# Side-chain swaps in a minibinder against a DUF1990 protein

The target is a DUF1990 domain-containing protein from Sclerotiniaceae.

Target sequence: MPLSMLSVSKLLVPTTVAGLGMILYLQDHPLSTAKTATITSYQQLSPSFARSSQSFSSIINPRNHINIADSYKIWLSKADIRNRSDEEILATFTHGFFAGWVFTPERYLIASLRSLGMKFIPCGYSRMSPGPILELESLSDKTLPPKGSLLFGGNFMVLFTKTDGDTRRNSPSCVEIGYGDDRKQFSGMHSFELIHERDGAIIWYSSVSCNPTVNKRPFPDWVFTFHRWYARTLFRDGVAAILATE

Starting minibinder: NDEAEYAARVFSRFVSLLAKLARLIAAGEDDSDEFEEAKEELHQLLRDDGALIGAFFNGPLEVEA

Predicted structure:
């Protein structure tokens, strides 16, 4: 066994365990308490995503089975957004969501499992062709990855992106990222929406999952209670990235 | 119910195996039979229930055989 591989394993596994515990402890560290209090949480999808997502209806849940949904919303002023394009705002949010402090222990968990010799099954869908795998170092905070891109060893796939070149005022710009497989018993997605208003914009994160092959809840409800707590903290990291001085 | 209890056992087992592997590494026993057994048990758990374990986080953690 190479000395570098052994050293990495000795460091990554204990760090992953400590990091998971720290996530549970440090929920609000990326944002001030006052800004965090402006986040609205729902146990339902955003209205625009629920109404219009072709990724959800055609790829994630093509048989229209029971789903479990949560979403998180924040209003940002023009000063918060600055003079950034819709693509830049969404790419910054996506980067903060996956590269931020809250997701880092999950990344270390994945890396630790890989260092122990485990090979993750990439997500896939009957109606999507996969693209290349992008690691964190290749994930831009300025531009969105192309449709089909696989993230972090294949656990996530970019399903759809839309930015303000088309119908900006009539529909949100968005990024839609899937996980799981419509041929198995768990399939879901994350949707990041940017909705412009007169004096600012709304960032709306929707998370939805289903059992795409059997019409029942994929897991017991308490599993998703824990997930909602984690999802809210990931949302805060995405917002914190937007609010950071760049 | 049975599904809820199963999920709790799976998550508890997952955390326990990670902690065991971490403890063995800290003790310098990462070449022991106990370490390899725990690693294989974790691999089997993720093969069987990686989607469930991943649902606590951001998405499934499924692994190949």
């Amino acid at each position: 066994m190479p000395l570098s591989m052994l050293s990495v394993s000795k460091l990554l596994v204990p760090t992953t365990v400590a990091g998971l515990g720290m996530i549970l402890y440090l929920q609000d560290h990326p944002l001030s308490t006052a800004k965090t209090a402006t986040i609205t949480s729902y146990q339902q999808l955003s209205p625009s995503f629920a109404r219009s997502s072709q990724s959800f209806s055609s790829i994630i849940n093509p048989r229209n089975h029971i789903n479990i949904a949560d979403s998180y919303k924040i209003w940002l002023s023009k000063a918060d957004i600055r003079n950034r394009s819709d693509e830049e705002i969404l790419a910054t949010f996506t980067h903060g969501f996956f590269a931020g402090w809250v997701f880092t222990p999950e990344r270390y968990l994945i890396a630790s499992l890989r260092s122990l010799g485990m090979k993750f099954i990439p997500c896939g869908y009957s109606r999507m062709s996969p693209g290349p795998i992008l690691e964190l170092e290749s994930l831009s905070d300025k531009t969105l990855p192309p449709k089909g891109s696989l993230l972090f060893g294949g656990n996530f796939m970019v399903l759809f992106t839309k930015t303000d070149g088309d119908t900006r005022r009539n529909s949100p710009s968005c990024v839609e990222i899937g996980y799981g497989d419509d041929r198995k018993q768990f399939s879901g997605m994350h949707s990041f929406e940017l909705i412009h208003e007169r004096d600012g914009a709304i960032i709306w994160y929707s998370s939805v999952s289903c059992n795409p092959t059997v019409n029942k809840r994929p897991f017991p409800d308490w599993v998703f209670t824990f997930h909602r707590w984690y999802a809210r903290t990931l949302f805060r990291d995405g917002v914190a990235a937007i609010l950071a001085t760049e | 119910n049975d599904e809820a209890e199963y999920a709790a056992r799976v998550f508890s087992r997952f955390v326990s195996l990670l902690a065991k592997l971490a403890r063995l590494i800290a003790a310098g026993e990462d070449d022991s039979d106990e370490f390899e057994e725990a690693k294989e048990e974790l691999h089997q758990l993720l093969r069987d229930d990686g989607a469930l374990i991943g649902a606590f986080f951001n998405g499934p953690l499924e692994v190949e055989a």

Every structure and change in binding described here is computed, not measured.

## The binder's tail loop and two helices

Should I worry that E64R might wreck binding?

Prediction: No, it seems to leave binding alone. In the binder's tail loop, either residue makes a backbone-to-backbone hydrogen bond with target K119, which may be why reversing the charge matters little. Arginine also touches target I121. The starting design remains the incumbent, the best so far and the basis for the next step.

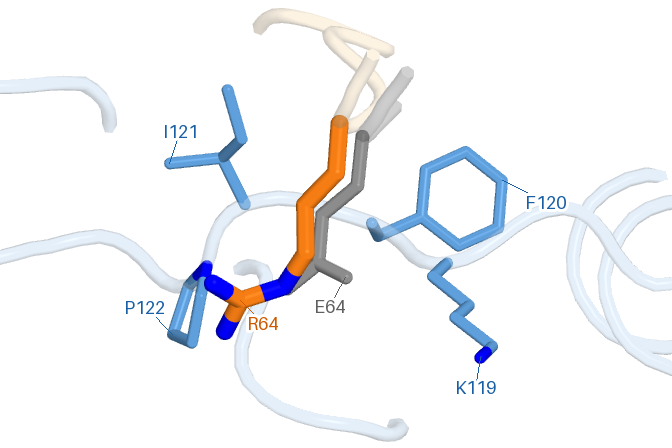
E64R near target K119, F120 and I121, with the old side chain gray, the new one orange and target residues blue. Each close-up shows one of several predicted models, with close polar atoms joined by dashes; the text counts only contacts that most of the models share.

Does L46F/L61K strengthen or weaken the complex?

Prediction: It weakens the modelled complex greatly, leaving no reliable pose. In the incumbent, L46 on helix 2 rests against target L113, and L61 in the loop meets target I110 and F120. A charge among those oily side chains could be costly, as could extra bulk at 46, but this step cannot separate the two.

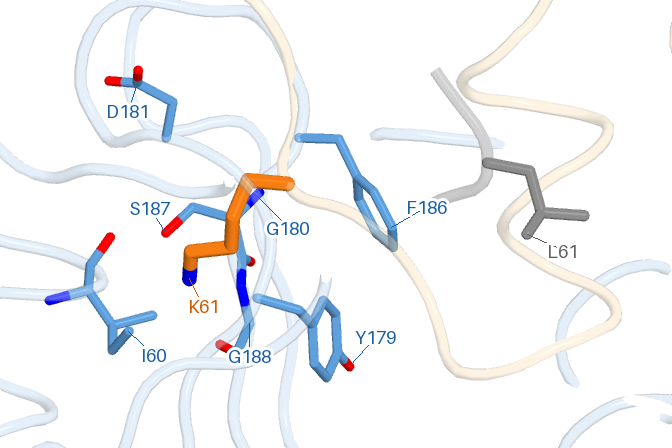
L61K, with the variant laid onto the incumbent's pose, near target Y179, D181 and F186.

Is binding better after A8V/F56E, or not?

Prediction: It is expected to be far worse. Binder A8 on helix 1 touches target W222, while F56 on helix 2 lies against target W222, V223 and F226. The variant cannot be placed with confidence. Glutamate probably suits that hydrophobic patch poorly, although valine may share the blame.

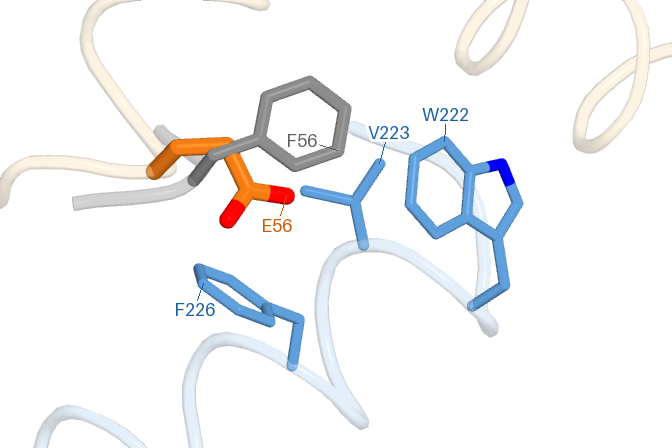
F56E beside target W222, V223 and F226.

What does A51Q mean for target engagement?

Prediction: Probably no change. On helix 2, glutamine keeps alanine's contact with target F186 and also reaches target Q185, while binder V63 loses touch with target K119. The position seems to have room for a longer polar side chain without rewarding it.

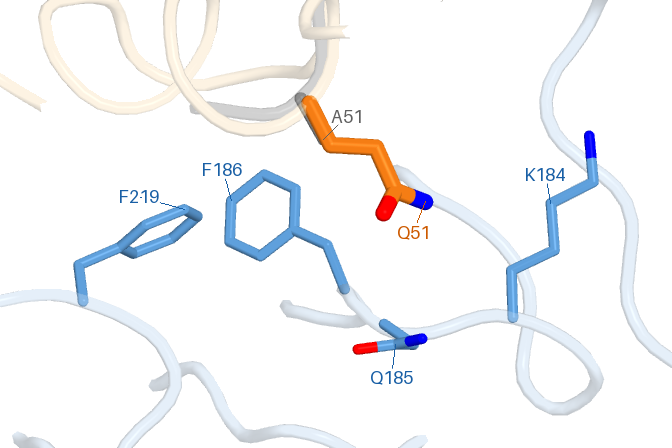
A51Q near target K184, Q185, F186 and F219.

Could I25P cost the binder some of its grip?

Prediction: No, the modelled grip stays about as before. I25 on helix 1 leans on target K10, whereas proline only grazes target S9. Binder F35 also leaves target L116, and binder F57 loses its backbone hydrogen bond to target H227. Proline often disturbs helices, and the contacts do not explain why it is tolerated here.

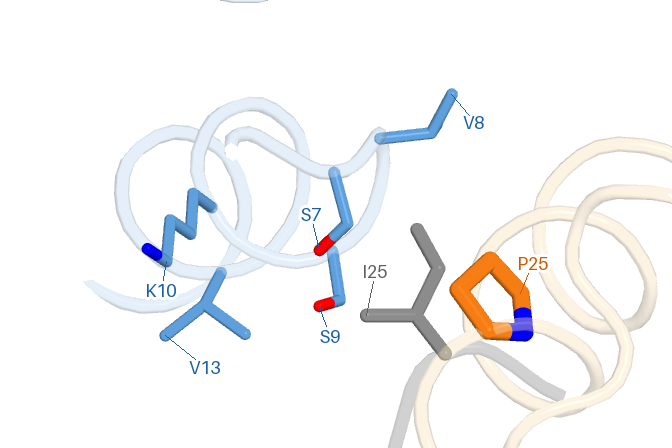
I25P near target S9, K10 and V13.

Is there reason to fear that L61M spoils binding?

Prediction: No, computed binding is about the same. Methionine keeps this loop position against target F120 and trades target I110 for L109. One flexible hydrophobic side chain appears to serve as well as another.

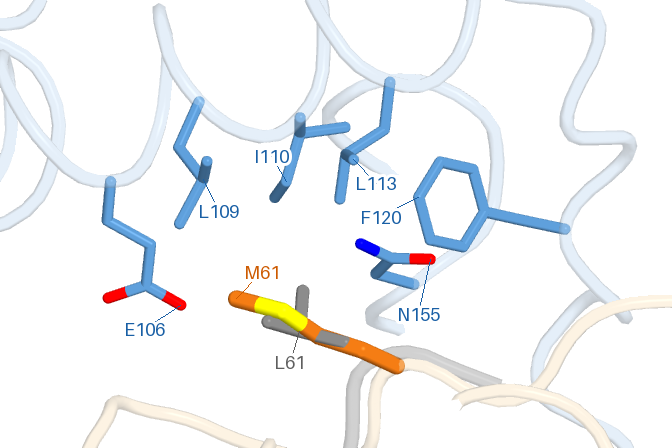
L61M among target L109, I110, L113 and F120.

Is the complex stronger or weaker with L52M/F57N?

Prediction: The modelled complex is weaker. On helix 2, methionine gives up leucine's contact with target F219. In the loop, asparagine still touches target E106 but lacks phenylalanine's packing against target Y230 and its backbone bond to H227. Binder F14, L42 and L46 lose contacts too, though binder K39 gains a hydrogen bond to target L116. Poorer hydrophobic packing is a plausible cause, from either swap or both.

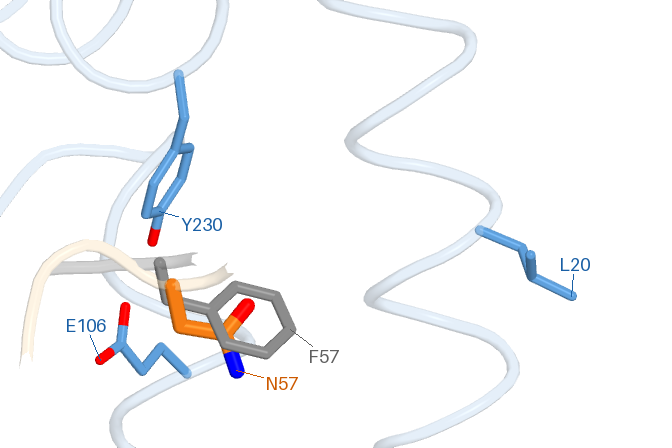
F57N near target L20, E106 and Y230.

Does E62A/E64R improve binding, or not?

Prediction: No, predicted binding is far worse, with no dependable pose. Binder E62 and E64 pair their backbones with target I121 and K119. Since E64R alone is neutral, suspicion falls on E62A or on removing both negative charges together. Alanine can make the same backbone bond, so those bonds alone do not explain the loss.

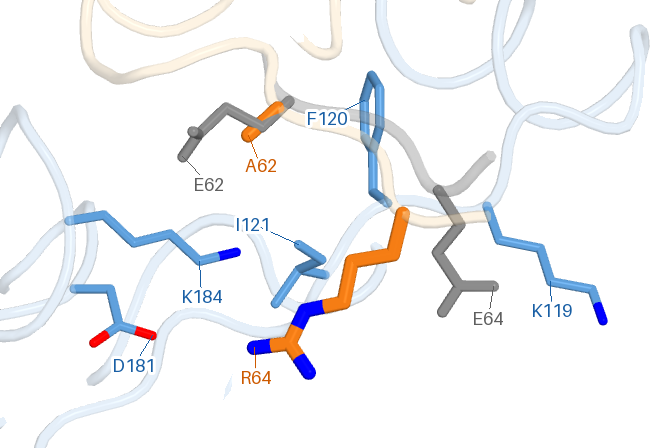
E62A/E64R near target K119, I121, D181 and K184.

What follows for target engagement from A55Q?

Prediction: Probably weaker engagement. Glutamine on helix 2 keeps alanine's contacts with target F186 and F219 and adds a hydrogen bond to the backbone of target P218. Along the same helix, however, binder F35, L42 and A51 lose contacts. The larger side chain may nudge the helix out of place, costing more than the new bond returns.

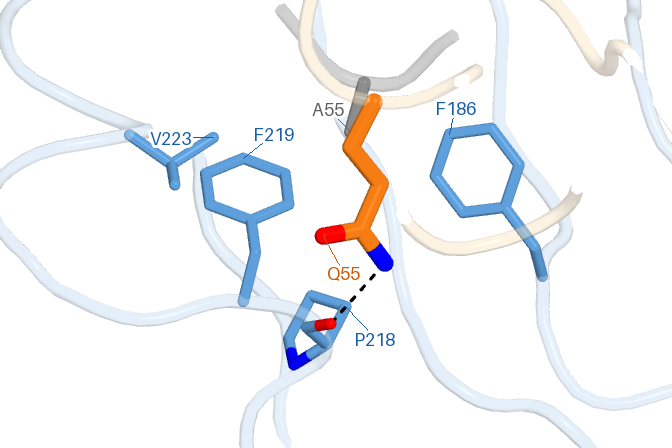
A55Q near target F186, P218, F219 and V223.

## Around target L109 and L116

Might F14L/L61F loosen the binder's hold?

Prediction: No, the expected hold is much the same. In the loop, phenylalanine retains target I110 and F120 and adds E106, L109 and L113. On helix 1, leucine at 14 loses target L109, and binder A8 and L18 shed contacts as well. A gain in the loop may offset a loss on the helix, but neither swap is tested alone.

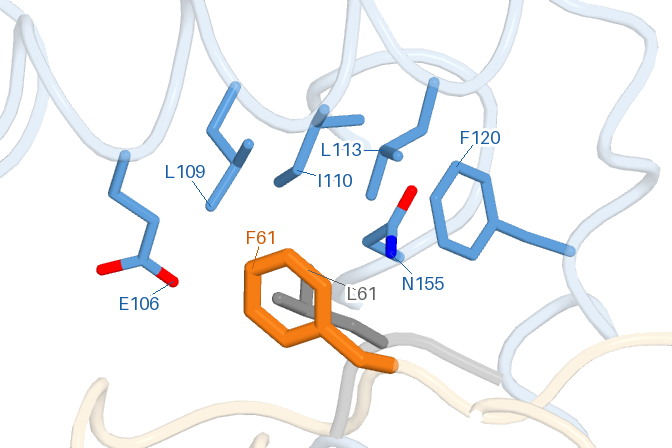
L61F among target E106, L109, I110, L113 and F120.

Should I be concerned that K39R might harm binding?

Prediction: No, it is predicted to enhance binding. Lysine on helix 2 rests against target L116, and arginine does so while also hydrogen bonding to that residue's backbone. Its long reach and several donor groups plausibly suit an exposed carbonyl at the end of a target helix. Elsewhere, binder I25 meets target V8 and binder N58 gains a backbone bond to target E106, while binder F57 loses target H227 and Y230. K39R is carried forward in the new incumbent.

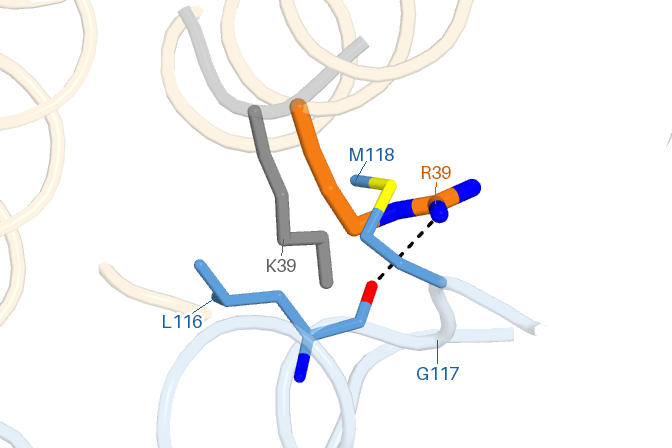
K39R beside target L116, G117 and M118.

## The target's aromatic patch and its surroundings

Does F56L/N58T make the complex stronger or weaker?

Prediction: It strengthens the modelled complex. At the end of helix 2, leucine meets target W222, V223 and F226, just as phenylalanine does. In the loop, threonine keeps the backbone bonds to target E106 and H190, moves the side-chain hydrogen bond from H190 to E106, and adds packing against E106 and Y230. Binder F57 regains target H227 and Y230 while leaving L109. Threonine's hydroxyl and methyl groups may suit this partly polar, partly aromatic site, though the credit cannot be divided. Both swaps join K39R in the incumbent.

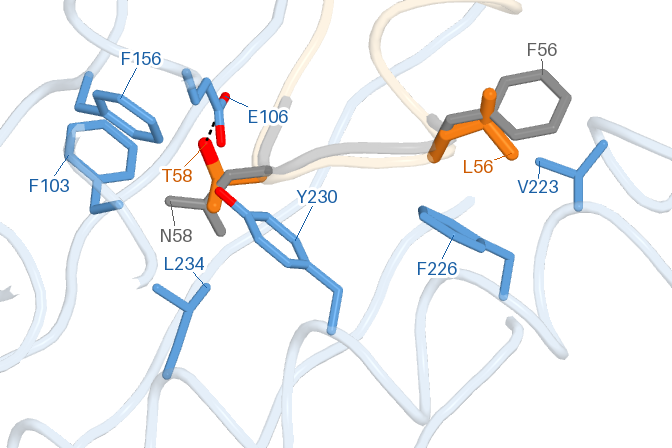
F56L/N58T near target F103, E106, F156, V223, F226 and Y230.

Is binding any better with F14R?

Prediction: No, it is computed to be far worse, and no trustworthy pose emerges. F14 on helix 1 lies against target L109. Leucine is tolerated here, at least alongside L61F, so the likely trouble is a charge on a hydrophobic face.

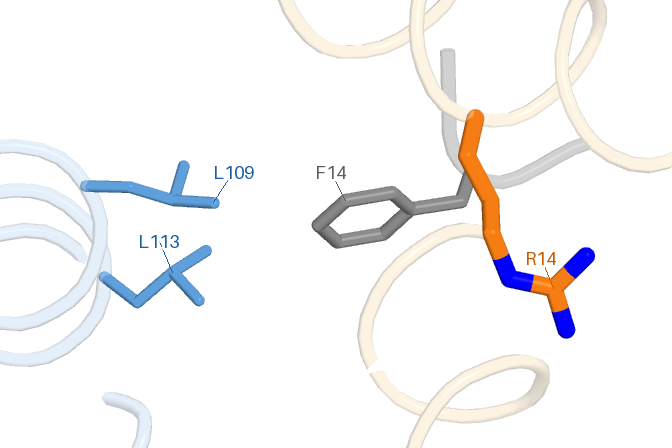
F14R beside target L109 and L113.

How does E62L affect target engagement?

Prediction: Engagement is expected to weaken. Leucine keeps the loop's backbone bond with target I121 and adds packing against it, while binder F57 gains target L109 and loses its bond to target H227. These contacts offer no clear cause. Together with E62A/E64R, the result suggests that glutamate's charge or polarity matters at 62.

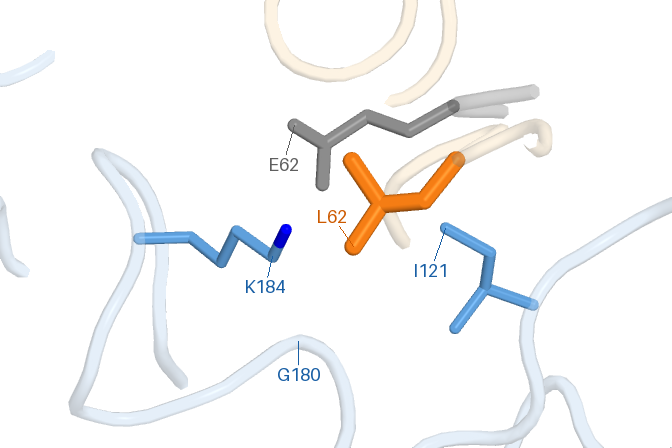
E62L near target I121, G180 and K184.

Could A55F/T58N take away some of the binder's grip?

Prediction: Yes, the modelled grip loosens. Phenylalanine on helix 2 extends beyond target F186 and F219 to V223, F224 and H227. Asparagine in the loop bonds to target H227 but lacks threonine's links to target F103, E106 and F156. Binder F35, L56 and F57 also lose interactions. Crowding at 55, the loss of threonine, or both could be responsible.

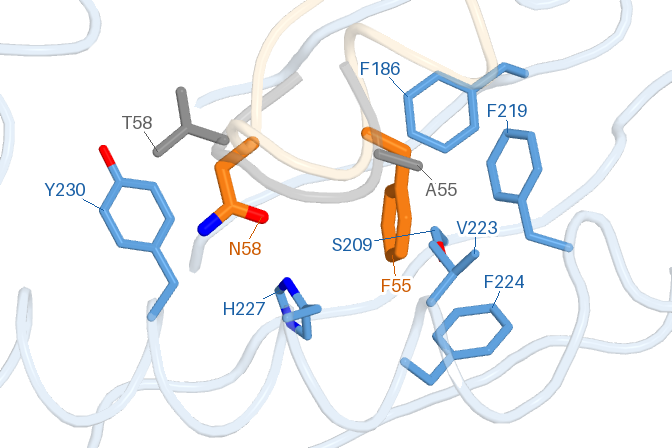
A55F/T58N near target F186, F219, F224, H227 and Y230.

Need I worry about binding with A55Y/T58N?

Prediction: Yes, binding is predicted to worsen relative to the incumbent. Tyrosine adds target V223, F224 and H227 to alanine's contacts. Asparagine keeps the backbone bond to target H190 but loses the bonds to E106, and it bonds to target H227 as binder F57 lets go. Again the swaps are not separated, but the result fits a preference for a small residue at 55.

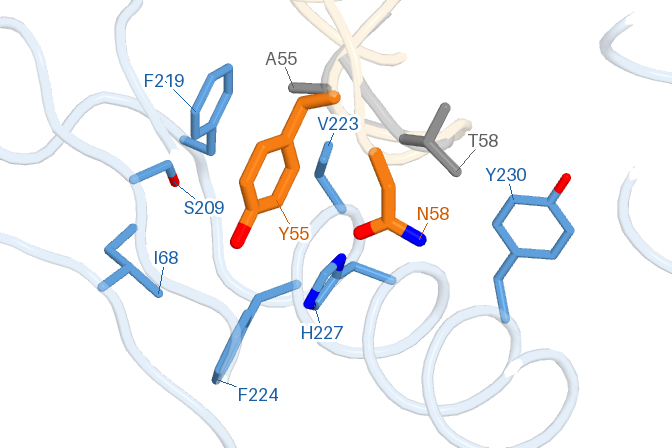
A55Y/T58N near target F219, V223, F224, H227 and Y230.

Does L56H strengthen or weaken the complex?

Prediction: It strengthens the computed complex. Leucine at the end of helix 2 touches target W222, V223 and F226, whereas histidine keeps only V223. Binder A8 gains contact with target W222, and binder I25 leaves target S9. Histidine may let helix 1 settle against the tryptophan, but the contacts do not fully account for the gain. L56H is carried into the incumbent.

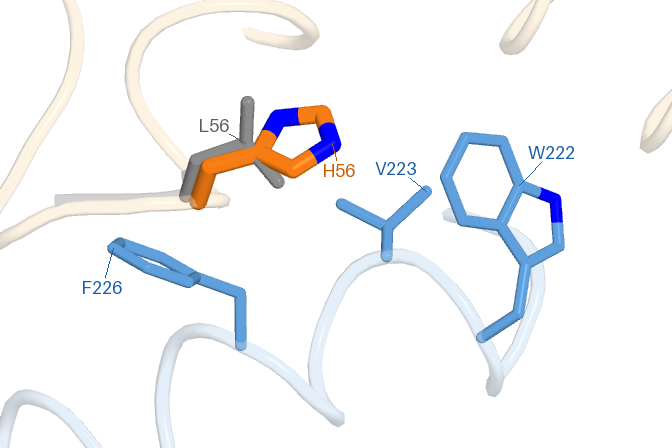
L56H beside target W222, V223 and F226.

## Helix 2 at target L116

Could R39F cost the binder some of its hold?

Prediction: Yes, the predicted hold loosens sharply, and the variant has no convincing placement. Binder R39 both rests against target L116 and hydrogen bonds to its backbone. Arginine and lysine can donate such a bond and phenylalanine cannot, which suggests that this position needs a long side chain with a charged tip.

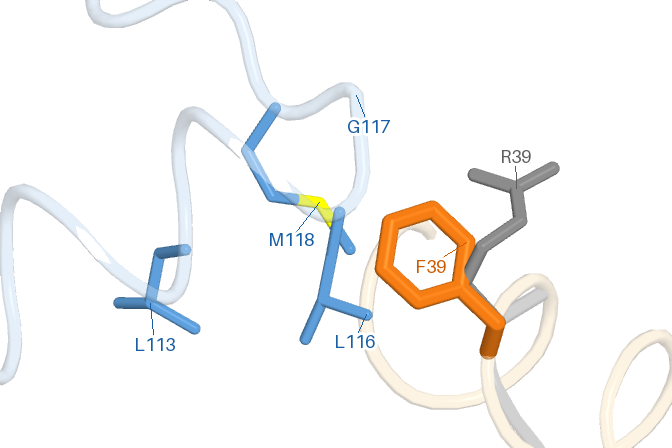
R39F, with the variant laid onto the incumbent's pose, near target L113, L116 and M118.

## The whole interface

The best design in the series differs from the start by K39R/F56H/N58T. It is predicted to bind far better, and its interface is modelled with confidence.

Final sequence: NDEAEYAARVFSRFVSLLAKLARLIAAGEDDSDEFEEAREELHQLLRDDGALIGAHFTGPLEVEA

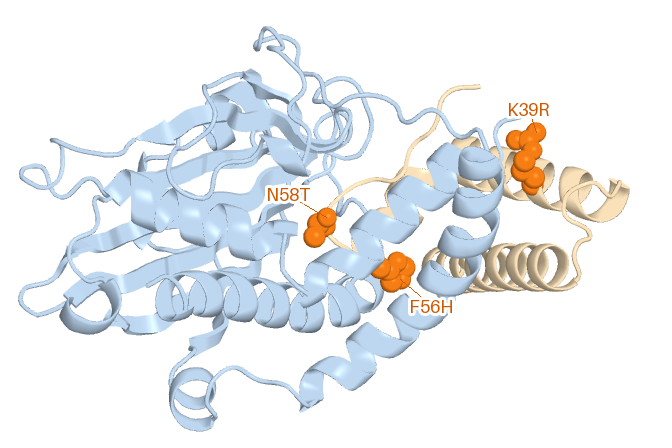
The final complex, with the target pale blue, the binder pale orange and the side chains that differ from the start as orange spheres.

The predictions favor a hydrophobic helical face, with binder F14 and L18 against target L109, and binder F35, L42 and L46 along target L113, L116 and M118. Beside that face, they prefer arginine at binder position 39, bonded to the backbone of target L116. Near the target's aromatic residues, they favor alanine at binder position 55 and histidine over leucine at 56, even though both touch less of the target.

In the binder's loop, the favored arrangement has an aromatic residue at 57 against target Y230, threonine at 58 bonded to target E106 and H190, and a hydrophobic residue at 61 against target F120. Binder positions 62 and 64 pair with the target's backbone, with glutamate preferred at 62 and more freedom at 64. Binder positions 25 and 51 also tolerate the swaps tried.

The predictions argue against arginine at 14, phenylalanine at 39, added bulk at 55 and leucine at 62. Paired swaps also caution, less directly, against a charge at 56 or 61. Extra contacts at one position are a poor guide to predicted binding, since they often come with losses elsewhere.